The target was an HTH LytTR-type domain-containing protein from a Verrucomicrobiota bacterium.

Target sequence: MKRADSPSKEAMQHAREHPAIKHGRTAARSDIDALRRRRARSHYLRRLVVKTGDKVVILKTGDIDAIESAGNYVAVQFGKESHILRASLSALAAQLDPKKFLRISRSAIVNLDHVKELLPMPKGEQAIVLHNGKHFAMTLDLHEAERALRFS

Starting antibody Fv, with VH and VL each numbered sequentially: VH: EVQLVESGGGLVQPGGSLRLSCVASGLTVSKHLMSWVRQAPGKGLEWVSAIGKSFGFTYYSDSVKGRFTISRDSSMNTLYLQMDSLRVEDTAVYFCARIFLGEDDDDDDDDDDFEYWGQGTLVTVSS VL: QSVVTQPPSVSAAPGQKVTISCSGGSFLTDDAFVSWYQQLPGTAPKLLIYDDNKRPSGIPDRFSGSKSGTSATLDITGLQTGDEADYYCGTIQEGTFYYVFGGGTKLTVL

Predicted starting complex, target first:
């Protein structure tokens, strides 16, 4: 199985005329499709690099608590700090590991490893609570959030 | 109609404390990034502090960091600025504002994304 | 400290055009989005322009904004006596939420 922790998961391009000749097993489409699906997994960001004034701050994504959009920006909560980046939340979400990060509303993403509890709120509202004590309203169904936590 | 109404300004000696309040109607303070902005007499605008949406994360200018504390009470729909260790240079009109940071393509509540300002409350720090 | 710079004052006659610049410092970068504010005497500021060049509903098109590199401008055409006010640019510095206003420009009409 080689090194399961391969340094790059950048998929080989799927040429129309796949050069499977060099693999010796060229005929089975199902084998090629399986390889494509395995290679379609993306590189996910391990770090955010944030320029702030006269310095550069490095944020390990695993230490991010949550990300919230605000206009043209996202606010990245990182321990006791908050960092603002000019970014689209959707574009950033696509670069984050979906096993680690869950989009809980159109404007918020949470780190599943930092979730403390899920709360039903008055009037059918729902909230997700992090270990740092902060909580967010979410539009995601409670059962869907529970599933994500179980399988993360 | 959105209204932001500041109160709690007044005369205070250097080293003293004041708490400003901003009562909102037509706008839910916990759903927006809310700010305090000040303007010294005859001077320009200076951003002071902000509090984030659901996170409630707080932000401060260097001139007030460690002396001022922004907070809110969602049940009262009210934004606060606790000002401690006041200095003469803190003399200003203090505005409560929702500063618009641009259209949020990821949030479809665009009709509620306008900028709003209160009329301000005067803080005078004088020995 | 870096300060976002505006001319202290500008003046023109009714019907003419004025241009107010906003430049400089570590706060106005290539990537910054610039807003413009009008403050009439004795009032709170009012948003004129956001995202460099967009107008909120109700702002007439004789107010226009633009940005090139680290410099931004507000143009006011068809100048009216009611436009006499202070004008500020504003932006966020990336990295931390730190909103910065320019020093302000007093517009005198005639």
């Amino acid at each position: 199985m080689k090194r399961a922790d391969s340094p790059s998961k950048e998929a080989m391009q799927h040429a129309r005329e796949h050069p499977a000749i060099k693999h010796g097993r060229t005929a089975a489409r199902s084998d090629i499709d399986a390889l494509r699906r395995r290679r379609a997994r993306s590189h996910y960001l391990r770090r955010l690099v944030v320029k702030t004034g006269d310095k550069v701050v490095i944020l390990k994504t695993g230490d991010i608590d949550a990300i919230e959009s605000a206009g043209n920006y996202v606010a990245v909560q990182f321990g006791k700090e908050s960092h603002i980046l000019r970014a689209s939340l959707s574009a950033l979400a696509a670069q984050l590991d979906p096993k680690k990060f869950l989009r809980i509303s159109r404007s918020a993403i949470v780190n599943l490893d930092h979730v403390k509890e899920l709360l039903p709120m008055p009037k059918g509202e729902q909230a997700i609570v992090l270990h740092n004590g902060k909580h967010f309203a979410m539009t995601l169904d409670l059962h869907e959030a529970e599933r994500a936590l179980r399988f993360s | 109609e959105v209204q932001l109404v500041e109160s709690g300004g007044g005369l205070v000696q250097p080293g003293g404390s004041l708490r400003l309040s901003c009562v909102a109607s037509g706008l839910t303070v916990s759903k927006h990034l809310m700010s305090w902005v000040r303007q010294a007499p005859g001077k320009g605008l200076e951003w002071v502090s902000a509090i984030g949406k659901s996170f409630g994360f707080t932000y401060y200018s260097d001139s007030v960091k460690g002396r001022f504390t922004i907070s809110r009470d969602s049940s009262m729909n009210t934004l606060y600025l606790q000002m401690d260790s006041l200095r003469v240079e803190d003399t200003a009109v203090y505005f409560c504002a929702r500063i618009f940071l641009g259209e949020d393509d990821d949030d479809d509540d665009d009709d509620d994304d306008f900028e709003y300002w209160g009329q301000g409350t005067l803080v005078t720090v004088s020995s | 400290q870096s300060v976002v710079t505006q001319p202290p004052s500008v003046s023109a006659a009714p019907g003419q055009k004025v241009t107010i610049s906003c430049s400089g410092g570590s706060f106005l970068t290539d990537d910054a989005f610039v807003s413009w504010y009008q403050q009439l005497p004795g009032t709170a500021p009012k948003l004129l322009i956001y995202d460099d060049n967009k107008r909120p509903s109700g702002i007439p098109d004789r107010f226009s904004g633009s940005k090139s590199g680290t410099s931004a401008t507000l143009d006011i055409t068809g100048l009216q006596t009611g436009d006499e006010a202070d004008y500020y640019c504003g932006t966020i510095q990336e990295g931390t939420f730190y909103y910065v206003f320019g020093g302000g420009t007093k517009l005198t009409v005639l």

All structures and effects on binding were computed, not measured.

## Trial 1

VH G102A + VH D108Y + VL F33N caused a large drop in predicted binding. The variant could not be placed reliably, so only the old contacts offered clues. VH D108 had formed a salt bridge with target R106, VL F33 had rested against target N72 and R86, and VH G102 had grazed target G71 and N72. Losing the charge pair and the ring together was a plausible cause.

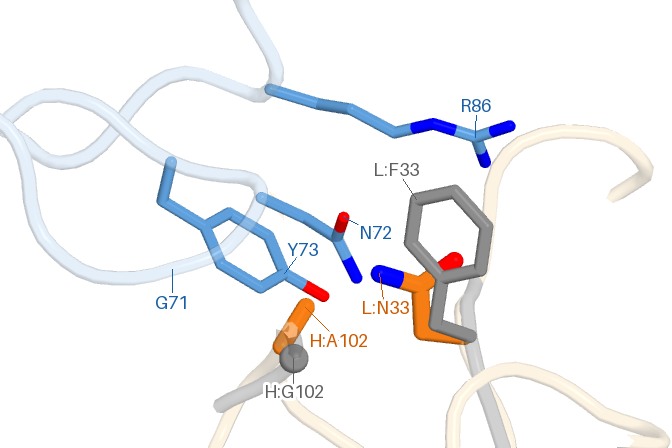
VL F33N and VH G102A, overlaid on the parent pose near target G71, N72, Y73 and R86, with old side chains gray, new ones orange and target residues blue. The close-ups each come from a single predicted structure, whose polar contacts are dashed; a bond that most other predictions lack is treated as absent in the text.

## Trial 2

VH Y59D + VH L101A + VH D106Y sharply reduced predicted binding, again leaving no trustworthy pose. VH Y59 had lain against S82 and I84 on a target strand, and VH L101 against target A70. VH D106 had hydrogen-bonded to target L89 and S90 and paired with R103. Disturbing these separate patches at once was probably too much.

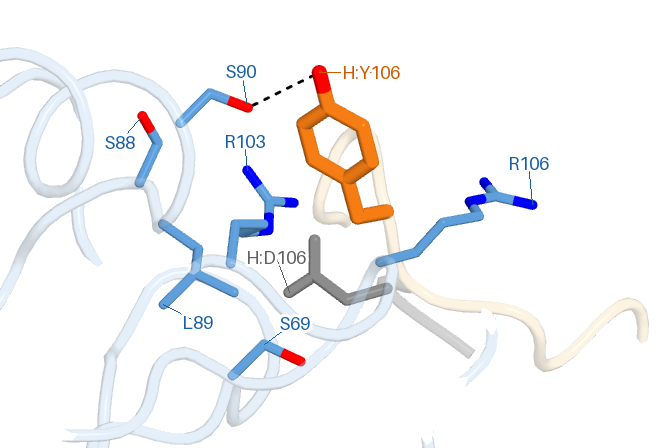
VH D106Y near target S88, L89, S90, R103 and R106.

## Trial 3

For this binder, VH F57L + VH D106S + VL D30E was predicted to hinder binding. The Fv moved, and VH L57 kept only Q77 of the target's Q77, K80, E81 and S82 patch. Serine at VH 106, short and uncharged, lost the aspartate's hydrogen bonds and salt bridge, probably at some cost. VL 30 gave up a marginal contact with target R86.

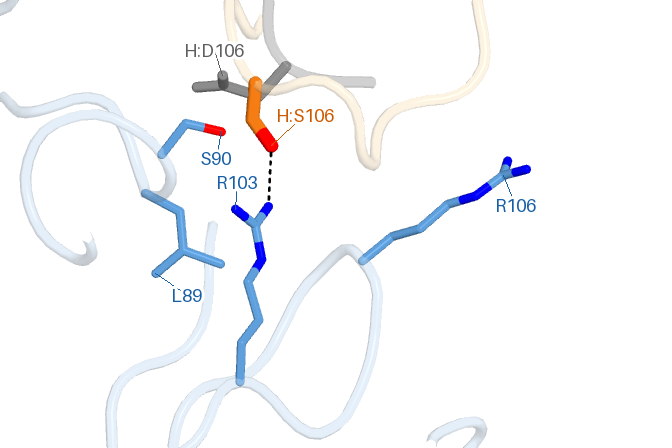
VH D106S near target L89, S90, R103 and R106, with the parent overlaid on the new pose.

## Trial 4

Next to the parent sequence, the VH F55L + VH F57I + VL F97K variant was predicted to bind better, and it became the new parent. VH L55 kept the ring's contacts with target A66, I67, E68 and F136, adding A108 and a backbone hydrogen bond to E68. VH I57 settled against target A75, V76, Q77 and S82.

The smaller aliphatic side chains may have let CDR-H2 sit closer to the target's strands. The repositioning also brought VH L33 onto target A70, although VH D106 lost its salt bridge and VL K97 let go of target I84.

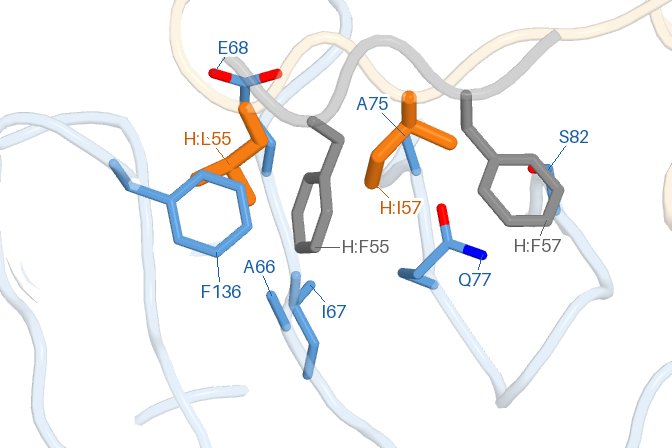
VH F55L and VH F57I among target A66, I67, E68, A75, Q77, S82 and F136.

## Trial 5

VH L33V + VH L55N + VL D31Y was unfavorable for predicted binding. In an altered pose, the shorter VH V33 scarcely reached target A70. Polar VH N55 left the leucine's largely hydrophobic site and merely brushed target H135. VL Y31 kept its backbone hydrogen bond to target R86, so the lost VH packing seemed the likelier explanation.

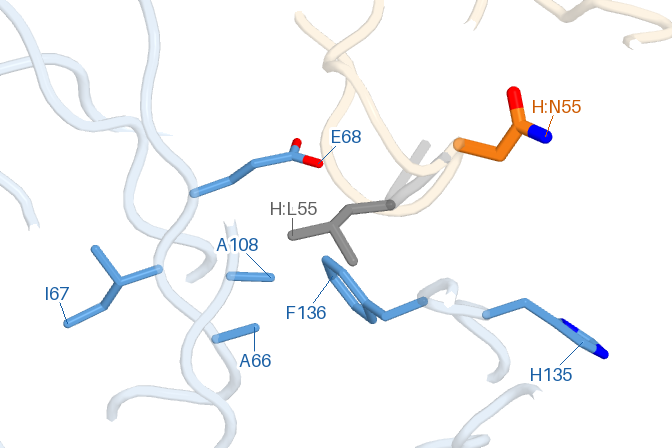
VH L55N near target A66, I67, E68, A108, H135 and F136.

## Trial 6

VH E103K + VH D106T + VL E94L increased predicted binding and was carried forward. VH D106 had by now almost disengaged, whereas threonine, with both a hydroxyl and a methyl, hydrogen-bonded to target S69, contacted L89 and R106, and bonded to R106 through its backbone. VL L94 traded a hydrogen bond to the target R86 backbone for hydrophobic contact spanning Y73, I84 and L85. Either could explain the gain, while VH 103 stayed peripheral despite its charge reversal.

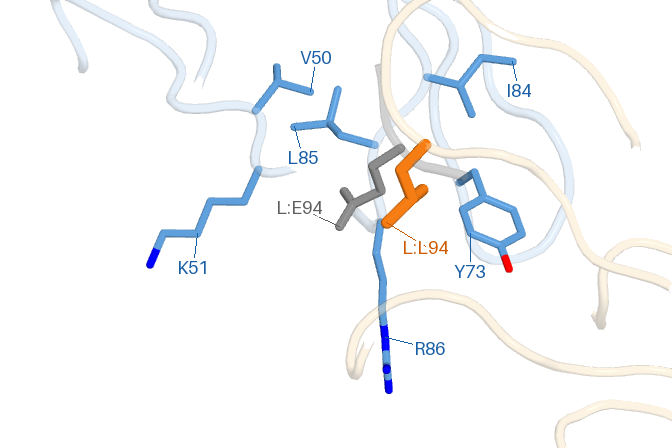
VL E94L near target Y73, I84, L85 and R86.

## Trial 7

VH L55T + VL S26N + VL A32G lowered the expected binding. VH T55 added a hydrogen bond to target E68 but lost A108. VL N26 reached target D54 but gave up the backbone hydrogen bond to G53. VL G32 remained at the fringe of target Y73, and VL L94 slipped off target L85. The new contacts apparently did not repay these losses.

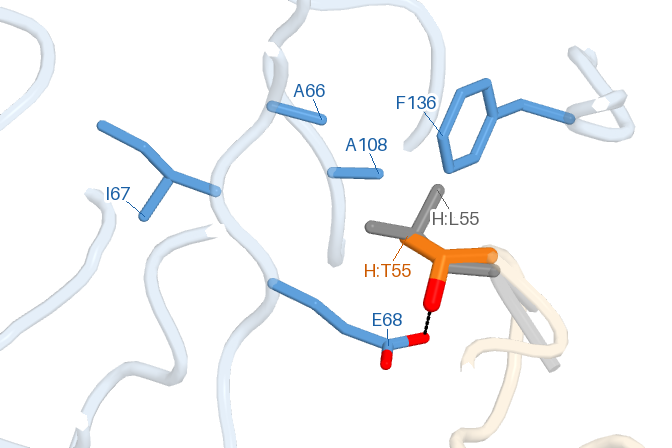
VH L55T near target E68, A108 and F136.

## Trial 8

VH T58Y + VL A32V was predicted to help binding, giving the next parent sequence. Their own contacts did not explain this: VH 58 had no lasting partner before or after, and VL 32 still only skimmed target Y73. The effect may have been indirect, through loop shape. VL F27 gained target T52, VL S26 gained a hydrogen bond to the target G53 backbone, and VH S54 met target F136, while VH L55 left target E68.

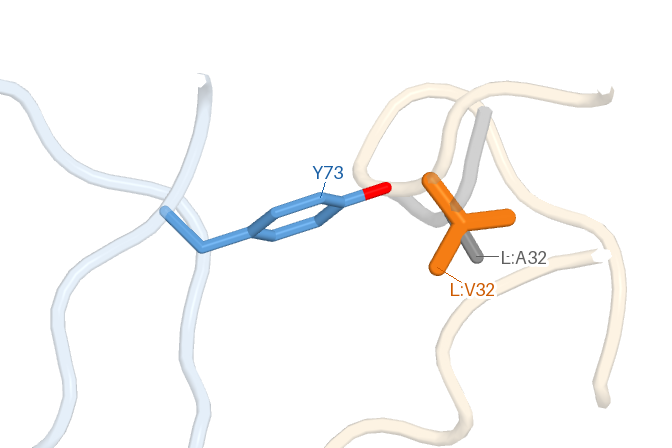
VL A32V beside target Y73.

## Trial 9

The VH G102S + VH D104E + VL F27I variant was modelled as a weaker binder than the parent sequence. VH S102 gained a hydrogen bond to target N72, but VH L101 lost its backbone bonds to that residue. The longer VH E104 no longer bonded to target S69 or the G71 backbone, suggesting that aspartate's reach suited this turn. VL I27 also lost the ring's contact with the target's T52, G53 and D54 loop.

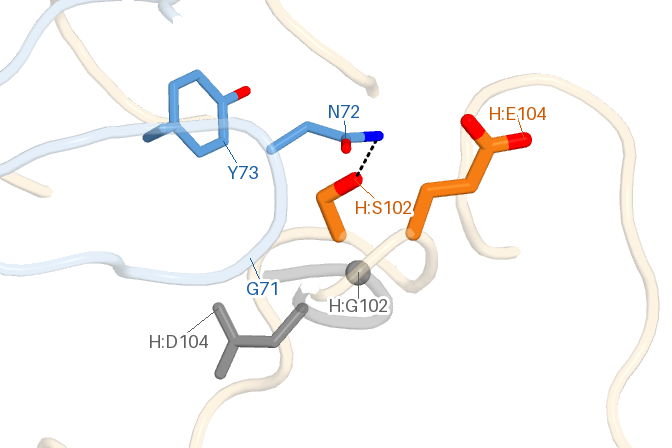
VH D104E and VH G102S near target G71, N72 and Y73, with the parent overlaid on the new pose.

## Trial 10

VH T106N + VL F27L + VL Y98N was unfavorable for computed binding. VH N106 exchanged packing against target R106 and S107 for hydrogen bonds to S90 and R103. VL L27 fell away from the target's G53 loop, and VL N98 no longer reached target I84. Removing both aromatic rings probably cost more than the polar contacts returned.

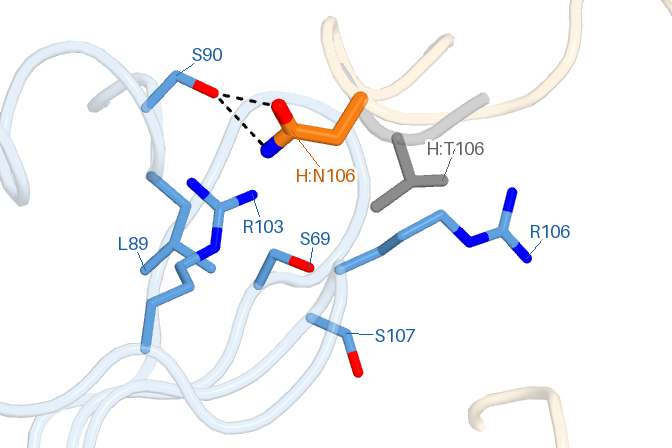
VH T106N among target S90, R103, R106 and S107.

## Trial 11

VH L55R + VL F27Y + VL L94D decreased predicted binding. VH R55 preserved the leucine's contact and backbone hydrogen bond with target H135, which pointed suspicion at VL. There, VL D94 left target Y73 and L85 for T52, as might be expected of a charge on a hydrophobic patch, and VL G95 lost its backbone bond to target I84. VL Y27, though only a hydroxyl larger, kept just a faint contact with target G53.

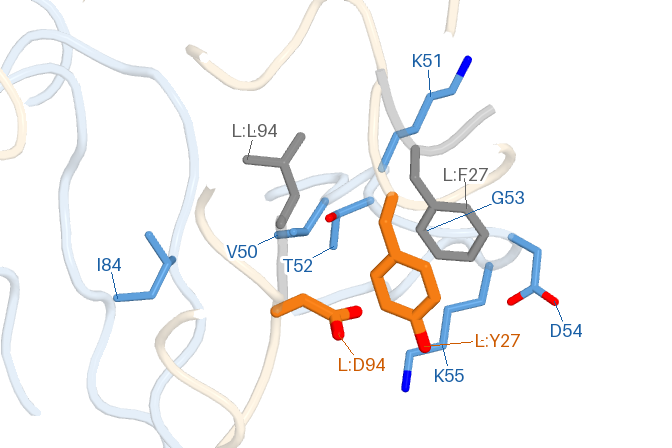
VL L94D and VL F27Y near target T52, G53, D54 and I84.

## Trial 12

VH Y59S + VH D104Y + VL F27M weakened predicted binding, and the Fv reoriented. VH S59 seemed too small to reach target S82 and I84. VH Y104 found target N72, A87 and S88 but surrendered the aspartate's hydrogen bonds to S69 and G71. Flexible VL M27 failed to replace the ring against the target's G53 loop. Any of these losses could have contributed.

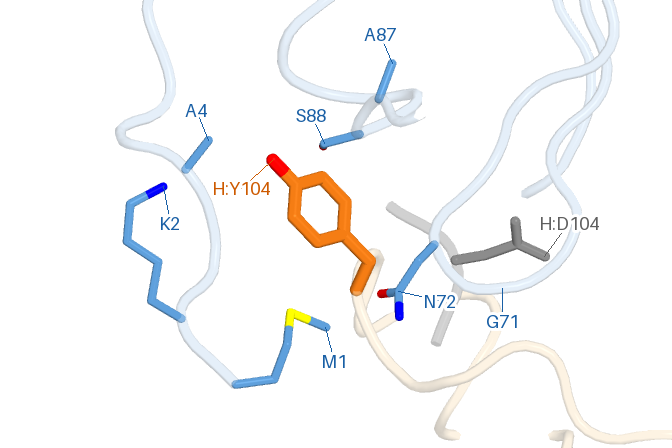
VH D104Y near target G71, N72, A87 and S88, with the parent overlaid on the new pose.

## Trial 13

For this binder, VH Y59F + VL D31H + VL D51E was roughly neutral in predicted binding, and the parent sequence was kept. VH F59 lost the hydrogen bond to target S82 but lay against A75, S82, H83 and I84, suggesting that the ring mattered more than the hydroxyl. VL H31 stayed on target R86, adding a backbone hydrogen bond, and VL E51 maintained the bond to target N72.

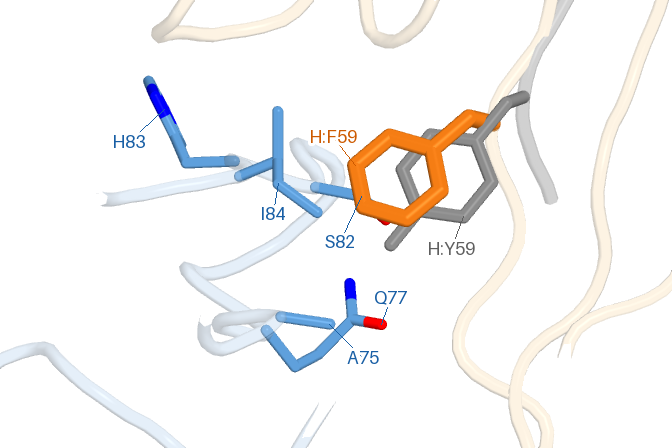
VH Y59F against target A75, S82, H83 and I84.

## Trial 14

Compared with the parent sequence, VH K53G + VH E115D + VL G95A was predicted to bind far worse. VH G53 lost the lysine's hydrogen bonds to target S69. VL A95 lost the backbone pairing with target I84, perhaps because it required glycine's small size or flexibility. The Fv was displaced, taking VH Y59 off target S82 and I84. VH 115 had no stable target contact in either form.

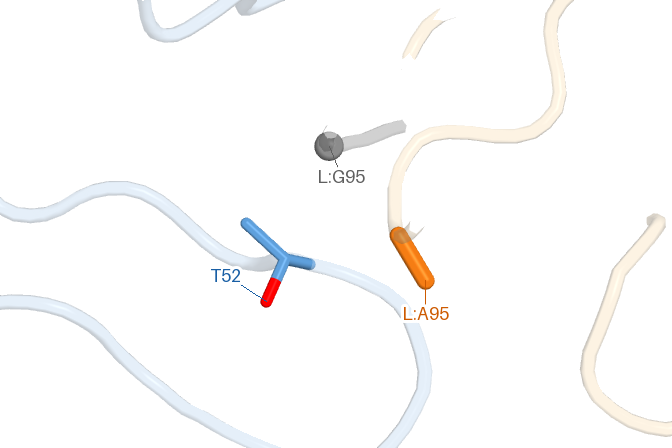
VL G95A near target T52, with the parent overlaid on the new pose.

## Trial 15

VH T106D + VL V32I + VL L94E was unfavorable for predicted binding. The restored VH D106 bonded to target L89 and S90 and paired with R103, but VH D105 lost its own bonds to target S90, as though the aspartates competed. VH D104 also lost its bond to target G71. VL E94 abandoned target Y73 and L85 for T52, just as aspartate had, while VL I32 remained marginal at target Y73.

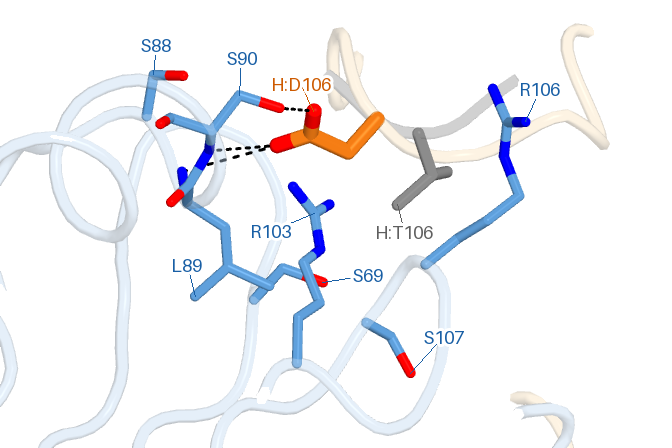
VH T106D among target L89, S90, R103, R106 and S107.

## What the predictions favored

The best design came from trial 8, with a confidently modelled interface and much better predicted binding than the start. It carried VH F55L + F57I + T58Y + E103K + D106T and VL A32V + E94L + F97K.

Final sequence: VH: EVQLVESGGGLVQPGGSLRLSCVASGLTVSKHLMSWVRQAPGKGLEWVSAIGKSLGIYYYSDSVKGRFTISRDSSMNTLYLQMDSLRVEDTAVYFCARIFLGKDDTDDDDDDDFEYWGQGTLVTVSS VL: QSVVTQPPSVSAAPGQKVTISCSGGSFLTDDVFVSWYQQLPGTAPKLLIYDDNKRPSGIPDRFSGSKSGTSATLDITGLQTGDEADYYCGTIQLGTKYYVFGGGTKLTVL

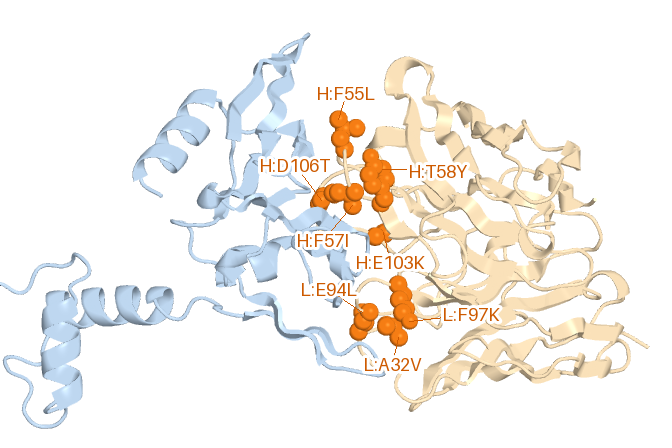
The final complex, with the target pale blue, the binder pale orange and side chains differing from the start as orange spheres.

Because mutations always came in groups, each positional preference was an inference. Along the target's strands, the predictions favored hydrophobic side chains: leucine at VH 55 by target H135, isoleucine at VH 57 by target Q77 and F136, rings at VH 59 and VL 98 over target I84, and leucine at VL 94 against target Y73 and L85. They also favored leucines at VH 33 and VH 101 over target A70, and phenylalanines at VL 27 by the target's G53 loop and VL 33 by target N72 and R86.

The favored polar contacts were VH K53 and VH D104 with target S69, VH D105 with target S88 and S90, and VH D108 with target R106, alongside threonine at VH 106. The backbones of VH L101 and VL G95 paired with target N72 and I84, respectively.

The predictions argued against acids at VL 94, small polar residues at VH 55 or VH 59, larger residues at VH 104 or VL 95, and every tested replacement of VL F27. New hydrogen bonds did not appear worth having when they displaced existing packing or backbone pairing.